Mutations in a minibinder against acyl-CoA thioesterase

The target was acyl-CoA thioesterase from Planctomycetota bacterium.

Target sequence: MVVYQDSEYRLLYRDVDQMGVLYYSRYLDLFELGRTEWVRDQGFSYRDMEEVLGLMLPVTHAHCDYLSSLRFDDIAVVRTFVVAWSAATVRYGYEIYEKSEMRLCVTGEVELGCLTKADSKPSLLPKALLEVFQSAAPDNKGRKRN

Starting binder: QDDYEAEQIFEEMVDSLDPDMTAEEVKEEFAEAIEELRERGLYSEEIMEDMQEFFDFYLYFVNGDGDYDDFDFDDYFRQ

Structure prediction before any mutation:
Amino acid sequence: MVVYQDSEYRLLYRDVDQMGVLYYSRYLDLFELGRTEWVRDQGFSYRDMEEVLGLMLPVTHAHCDYLSSLRFDDIAVVRTFVVAWSAATVRYGYEIYEKSEMRLCVTGEVELGCLTKADSKPSLLPKALLEVFQSAAPDNKGRKRN
Amino acid sequence: QDDYEAEQIFEEMVDSLDPDMTAEEVKEEFAEAIEELRERGLYSEEIMEDMQEFFDFYLYFVNGDGDYDDFDFDDYFRQ
């Protein structure tokens, strides 16, 4: 069973262009909100990765499909889930809806890879986080991108 | 058990990797770990999958595209 995390964000003037439409770069910020809250819902945090474990998870790949516009004062519902994971990587999937009609506006995926913070070396994810992915997405271990 | 020992071999190999290594040097380090698994009679379908996925990630990160197509750890291990 896929574990979804939904976060809401109301678009402000700073988020939109002159036509009142959300800047495309802001979708990546919404994805970041989503994965941050996703791991927090599972009892884990990216802050602890860095401050306690000395690891970081930079983005290695991202894509978005823009299906419908979000506009000033819309509420975006950012749905986050794990698509795939491995010993060193996680790929999140995203769906962003406009709340009033639950209109699907954006789909996307972001992959993150684990590095040591001190020297930026590829590294294994900590066991605690692997257990989170195992619990939340047991069928998705090792699933590769095309 | 054997899964634990296989995991230790994998973790030690990962710890030994250096970001300055070429793709061929990284392949050699993985091949050495696979030989050790073979010599000890260790097999875990999960550990081989983990090694393949980490190898693909490492080469992607180190080389910028991860285009090392023809290395398959299951095939190598069976040699």

All structures and outcomes below were computed, not measured, and real binding may differ.

1. Glu53Asp shortened a residue in the binder's third helix that lay against target Ser86. It would seem from the prediction that this left affinity about where it was. Asp53 still touched Ser86, and both it and binder Asp50 formed salt bridges with target Arg143, perhaps too exposed to add much. The starting design was retained.

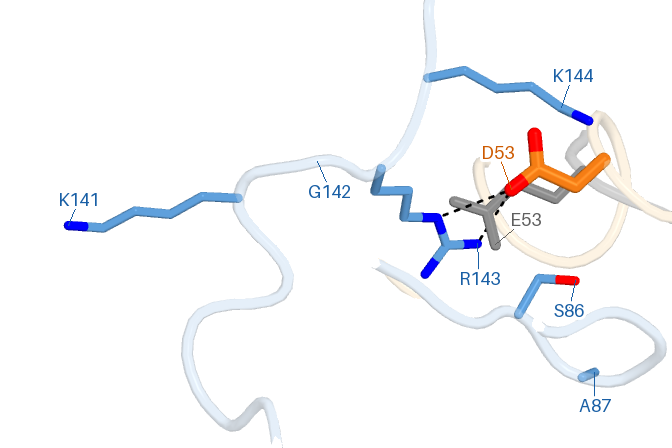
Glu53Asp near target Ser86 and Arg143, with the old side chain gray, the new one orange and target residues blue. Here and below, any dashes link polar atoms that lie close in one sampled model; only those that persist from model to model count as bonds in the text.

2. Glu53Ser put a small, neutral side chain at the same contact with target Ser86. Relative to the starting design, it was predicted to favor complex formation, and it was kept. Ser53 only grazed Ser86, so no new contact explained the gain. Shedding a charge in an acidic stretch of the binder may have helped.

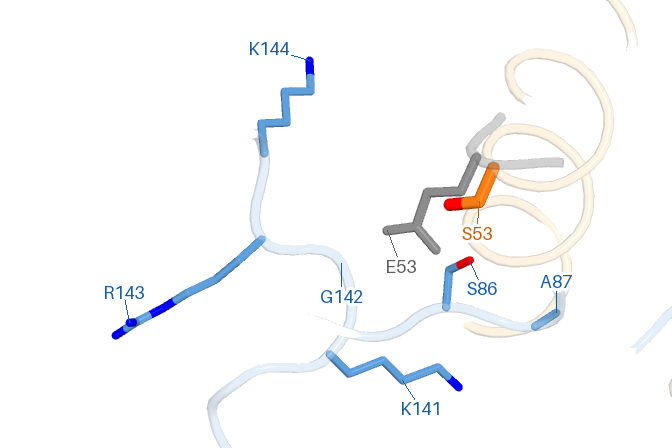
Glu53Ser near target Ser86, Ala87 and Arg143.

3. Glu11Tyr and Tyr60His were made together. In the first helix, Glu11 had touched target Leu124 and paired with Lys127; in the third, Tyr60 had rested on target Thr60 and hydrogen-bonded to its backbone. The computed outcome for target engagement was a large loss against the best design so far. No reliable complex was obtained, and the two mutations' effects could not be separated.

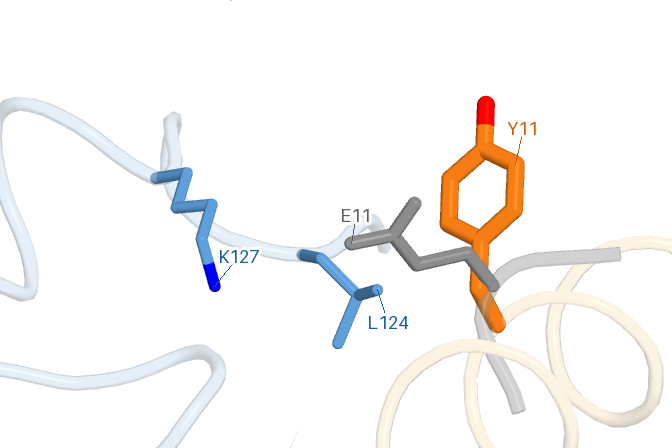
Glu11Tyr near target Leu124 and Lys127.

4. Val14Phe enlarged a first-helix residue that sat against target Leu124 and made a backbone hydrogen bond to Lys121. In the model, this mutation greatly weakened binding and left the binder's placement uncertain. The space beside Leu124 was probably too tight for an aromatic ring.

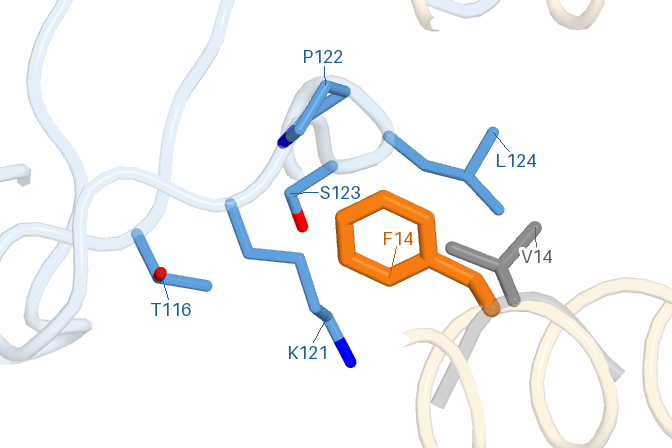
Val14Phe, overlaid on the earlier design's pose, near target Lys121, Ser123 and Leu124.

5. Asp50Ser removed a third-helix carboxylate that had formed a salt bridge with target Lys141, from a residue that also touched Ala87. With Ser50, the binder was predicted to hold the target far less firmly, and no dependable pose emerged. Serine cannot balance the lysine's charge, which suggested that this pairing helped anchor the helix.

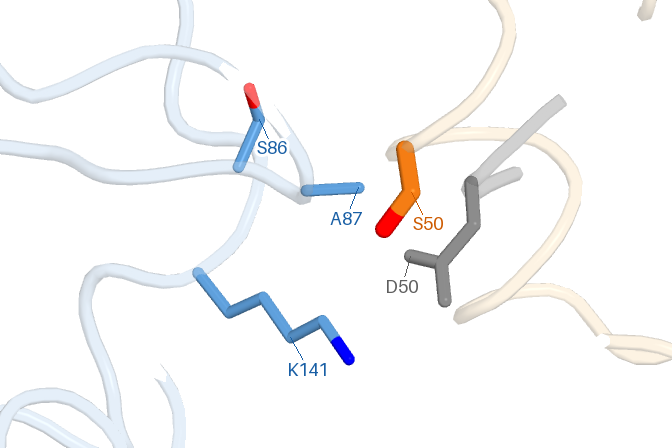
Asp50Ser near target Ser86, Ala87 and Lys141.

6. Leu17Ile and Asp69Glu changed two binder loop residues. Leu17 had made a backbone hydrogen bond to target Lys121, while Asp69 had no consistent target contact. The pair appeared to leave predicted affinity higher, and both were carried forward. Ile17 kept the hydrogen bond and Glu69 still had no stable partner. Binder Val14 lost its bond to Lys121, and Phe54 its contact with target Ala88. These changes did not explain the gain, and neither mutation could be credited alone.

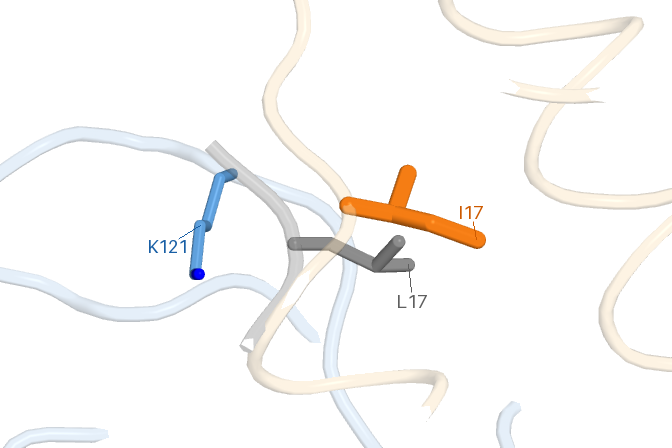
Leu17Ile beside target Lys121.

7. Ile17Leu restored leucine at the backbone contact with target Lys121, while Asp50Arg reversed the charge paired with target Lys141. Relative to the best design so far, the combination seemed strongly to disfavor the modelled complex. Arg50 touched Ala87 but lost the salt bridge. The Val14 and Phe54 contacts lost in design 6 returned, while binder Phe10 left target Ala87 and Pro19 left Lys121. A positive charge facing Lys141 was a plausible cause, though the reversion may have contributed.

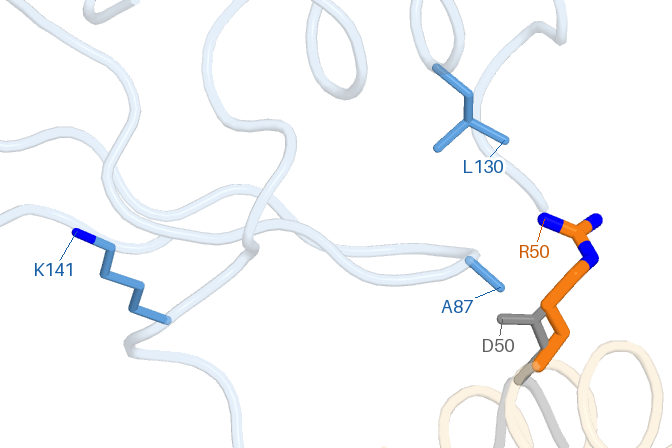
Asp50Arg near target Ala87, Leu130 and Lys141.

8. Asp18Trp and Pro19Tyr placed two aromatic residues in the loop after the binder's first helix. Asp18 had no lasting target contact, and Pro19 had leaned on target Lys121. The predicted outcome for engagement was a large loss, with no trustworthy arrangement of the two chains. The added bulk may have crowded the target's loop or reshaped the binder's own.

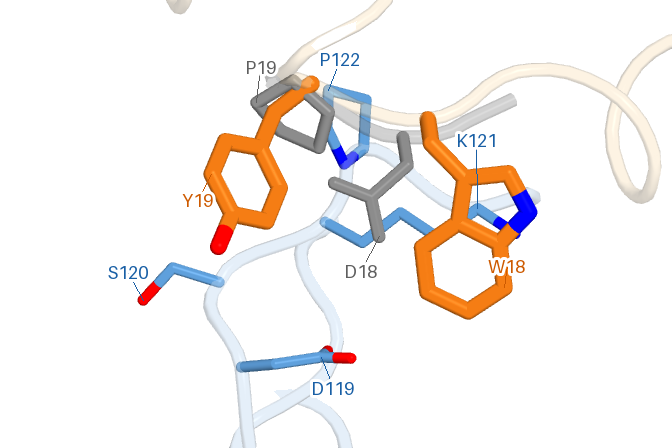
Asp18Trp and Pro19Tyr near target Asp119, Ser120, Lys121 and Pro122.

9. Phe10Pro replaced a first-helix ring that touched target Ala87 and Leu124, and Asp50Glu lengthened the acid paired with target Lys141. Together they greatly weakened computed binding, and the model could not place the binder reliably. Proline probably disrupted the helix as well as removing hydrophobic contact, so whether glutamate alone could serve at position 50 remained open.

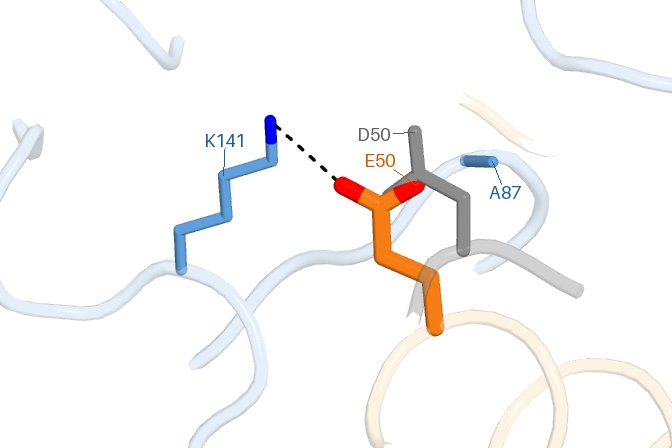
Asp50Glu near target Ala87 and Lys141.

10. Phe54Tyr added a hydroxyl to a third-helix ring lying against target Pro122 and Ser123. With this mutation, the binder was expected to hold the target less firmly. Tyr54 kept those contacts, reached Leu124 and hydrogen-bonded to the Pro122 backbone, and binder Val14 regained its bond to Lys121. The cost of taking a hydroxyl out of water into a largely nonpolar site may have outweighed these additions.

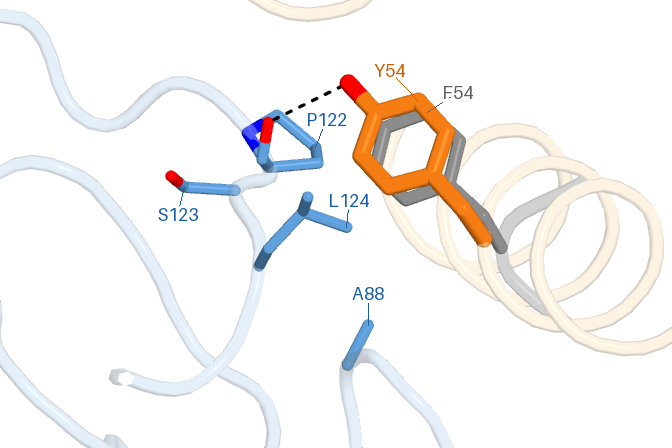
Phe54Tyr near target Ala88, Pro122, Ser123 and Leu124.

11. Glu7Gln and Asp50Asn turned two binder acids into amides. First-helix Glu7 had paired with target Lys127, and Asp50 with Lys141. It would seem that this left predicted affinity far lower, and no convincing pose was found. Amides keep the shape of the acids but not their charge, so losing one or both salt bridges was the likely reason.

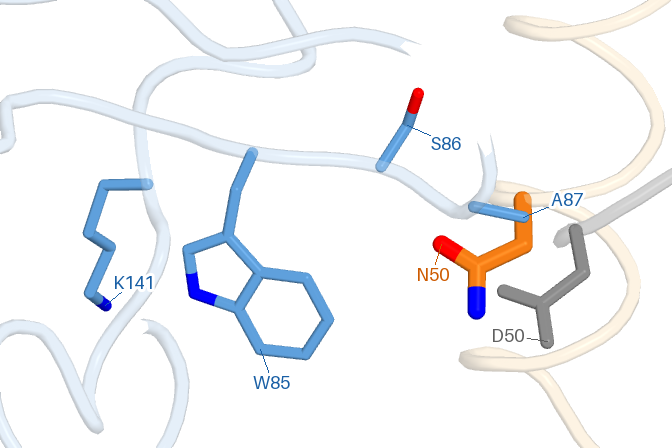
Asp50Asn near target Trp85, Ser86, Ala87 and Lys141.

12. Glu46Val replaced another acid paired with target Lys141, one helical turn from binder Asp50. Relative to the best design so far, it was computed to disfavor complex formation strongly, leaving the binding pose unresolved. Lys141 may have needed both acidic partners, although valine's poor fit in helices could also have mattered.

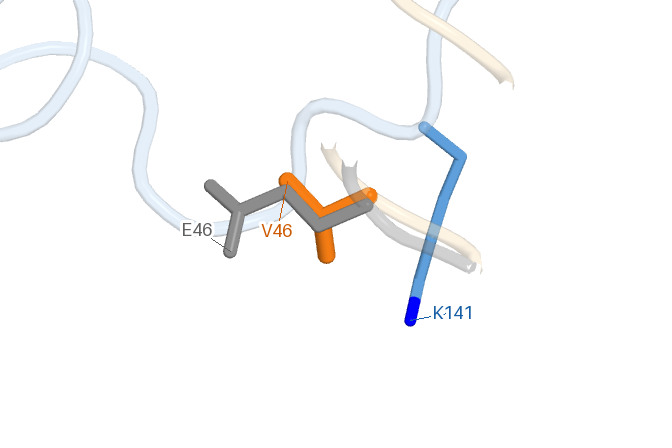
Glu46Val beside target Lys141.

13. Phe61Tyr added a hydroxyl to the third-helix ring that rested on target Leu115 and Pro122. The modelled outcome for engagement was a loss. Tyr61 retained both contacts and hydrogen-bonded to the backbone of target Ser120, and the bond from binder Val14 to Lys121 reappeared. As at position 54, the new bonds apparently did not repay the cost of accommodating a polar group.

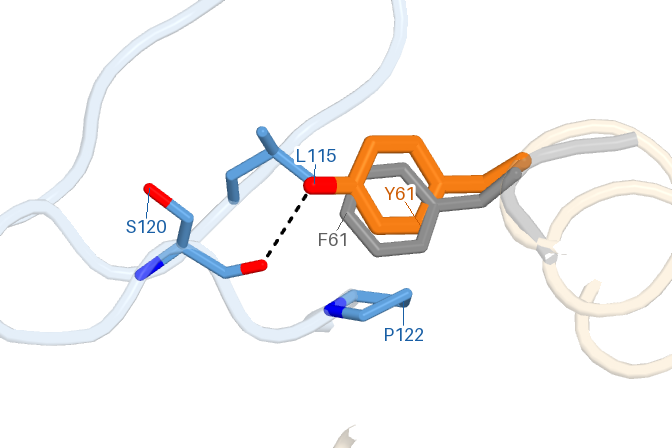
Phe61Tyr near target Leu115, Ser120 and Pro122.

14. Tyr60Glu exchanged the binder ring that touched target Thr60, and bonded to its backbone, for a flexible acid. The mutation strengthened predicted binding and joined the best design so far. Glu60 moved to target His61, touching it and forming a hydrogen bond, despite the like charge of target Glu111 nearby. This polar patch may have suited a carboxylate better than a ring.

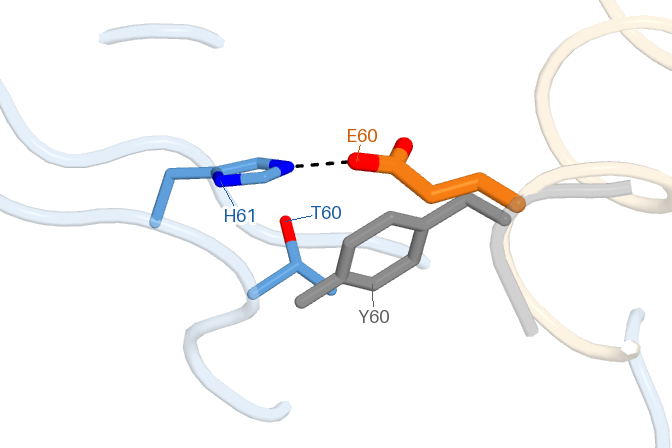
Tyr60Glu near target Thr60 and His61.

15. Ser53Gly and Phe57Ile both altered the third helix. Ser53 had just brushed target Ser86, whereas Phe57 had spread across target Ala88, Thr89, Gly113, Cys114 and Pro122. With these mutations, the binder was predicted to hold the target much less firmly and had no well-defined position on it. Isoleucine probably could not cover the ring's broad footprint, and glycine may have loosened the helix; neither was tested alone.

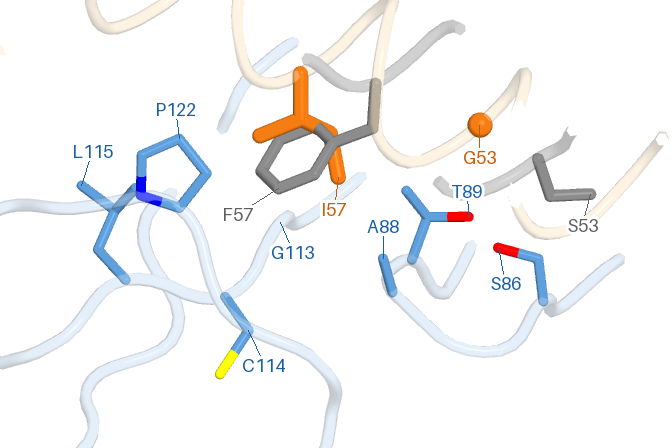
Ser53Gly and Phe57Ile near target Ser86, Ala88, Thr89, Gly113, Cys114 and Pro122.

16. Glu11Gln neutralized the residue that touched target Leu124 and paired with Lys127, and Pro19Ile replaced the loop residue against target Lys121. The pair appeared to leave computed affinity higher, and both were kept. Gln11 stayed on Leu124 without the salt bridge, while Ile19 lay against target Pro122. New hydrophobic packing may have helped, with binder Glu7 still available for Lys127, but the individual contributions were unknown.

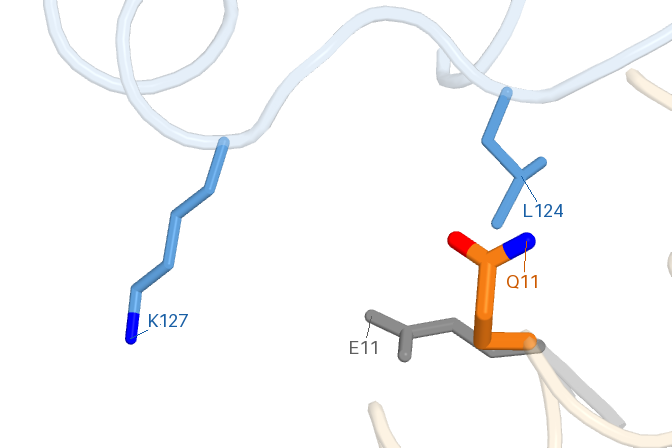
Glu11Gln near target Leu124 and Lys127.

17. Phe30Ile changed a second-helix residue with no persistent target contact, and Phe61Met changed the ring on target Leu115 and Pro122. Relative to the best design so far, the pair was predicted to disfavor complex formation. Met61 kept both contacts, and Ile30 gained no steady ones. Flexible methionine may have fitted less snugly, or Ile30 may have disturbed the binder's own packing.

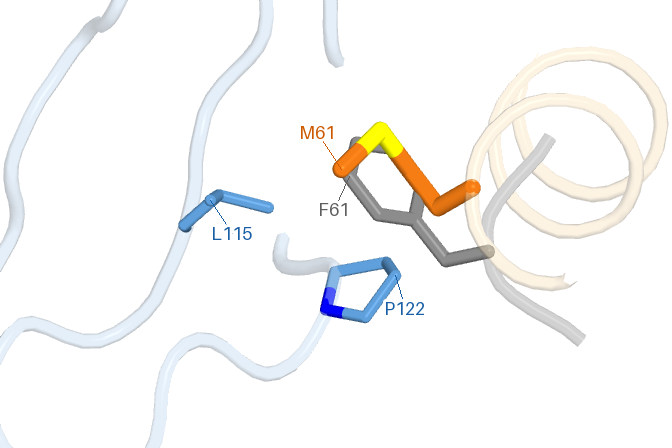
Phe61Met near target Leu115 and Pro122.

Design 16 was the best overall, carrying Glu11Gln, Leu17Ile, Pro19Ile, Glu53Ser, Tyr60Glu and Asp69Glu. Its predicted binding was far better than that of the starting design, and its interface was modelled with confidence. In this complex, binder Glu60 formed a salt bridge with target Arg145.

Final binder: QDDYEAEQIFQEMVDSIDIDMTAEEVKEEFAEAIEELRERGLYSEEIMEDMQSFFDFYLEFVNGDGDYEDFDFDDYFRQ

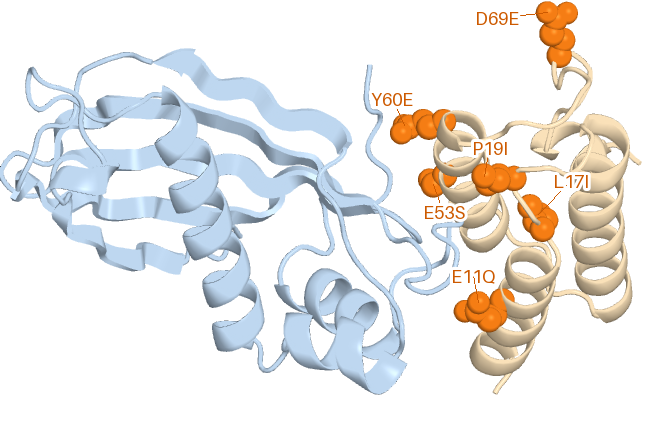
The final complex, with the target pale blue, the binder pale orange and side chains that differ from the start as orange spheres.

For this target, the predictions favored a hydrophobic center flanked by acids. Binder Phe54, Phe57, Tyr58 and Phe61, joined by Ile19, gathered around target Pro122, with Phe57 also covering Ala88, Thr89 and Gly113 to Leu115. Binder Phe10, Gln11 and Val14 lay against target Leu124. Phenylalanine was preferred to tyrosine at 54 and 61, and compact valine to phenylalanine at 14.

Around that center, the predictions favored Glu46 and Asp50 facing target Lys141, and glutamate at 60 near His61 and Arg145. Binder Glu7 paired with Lys127, though its value was never isolated. A small, neutral serine suited position 53, and the charge at 11 was dispensable, at least alongside Ile19.

The clearest things to avoid were removing either acid at Lys141, adding bulk at 14, and adding hydroxyls to the rings at 54 and 61, even where they made new hydrogen bonds. Proline at 10, isoleucine at 57 and aromatic residues at 18 and 19 also appeared in designs predicted to bind far worse, but only in paired mutations.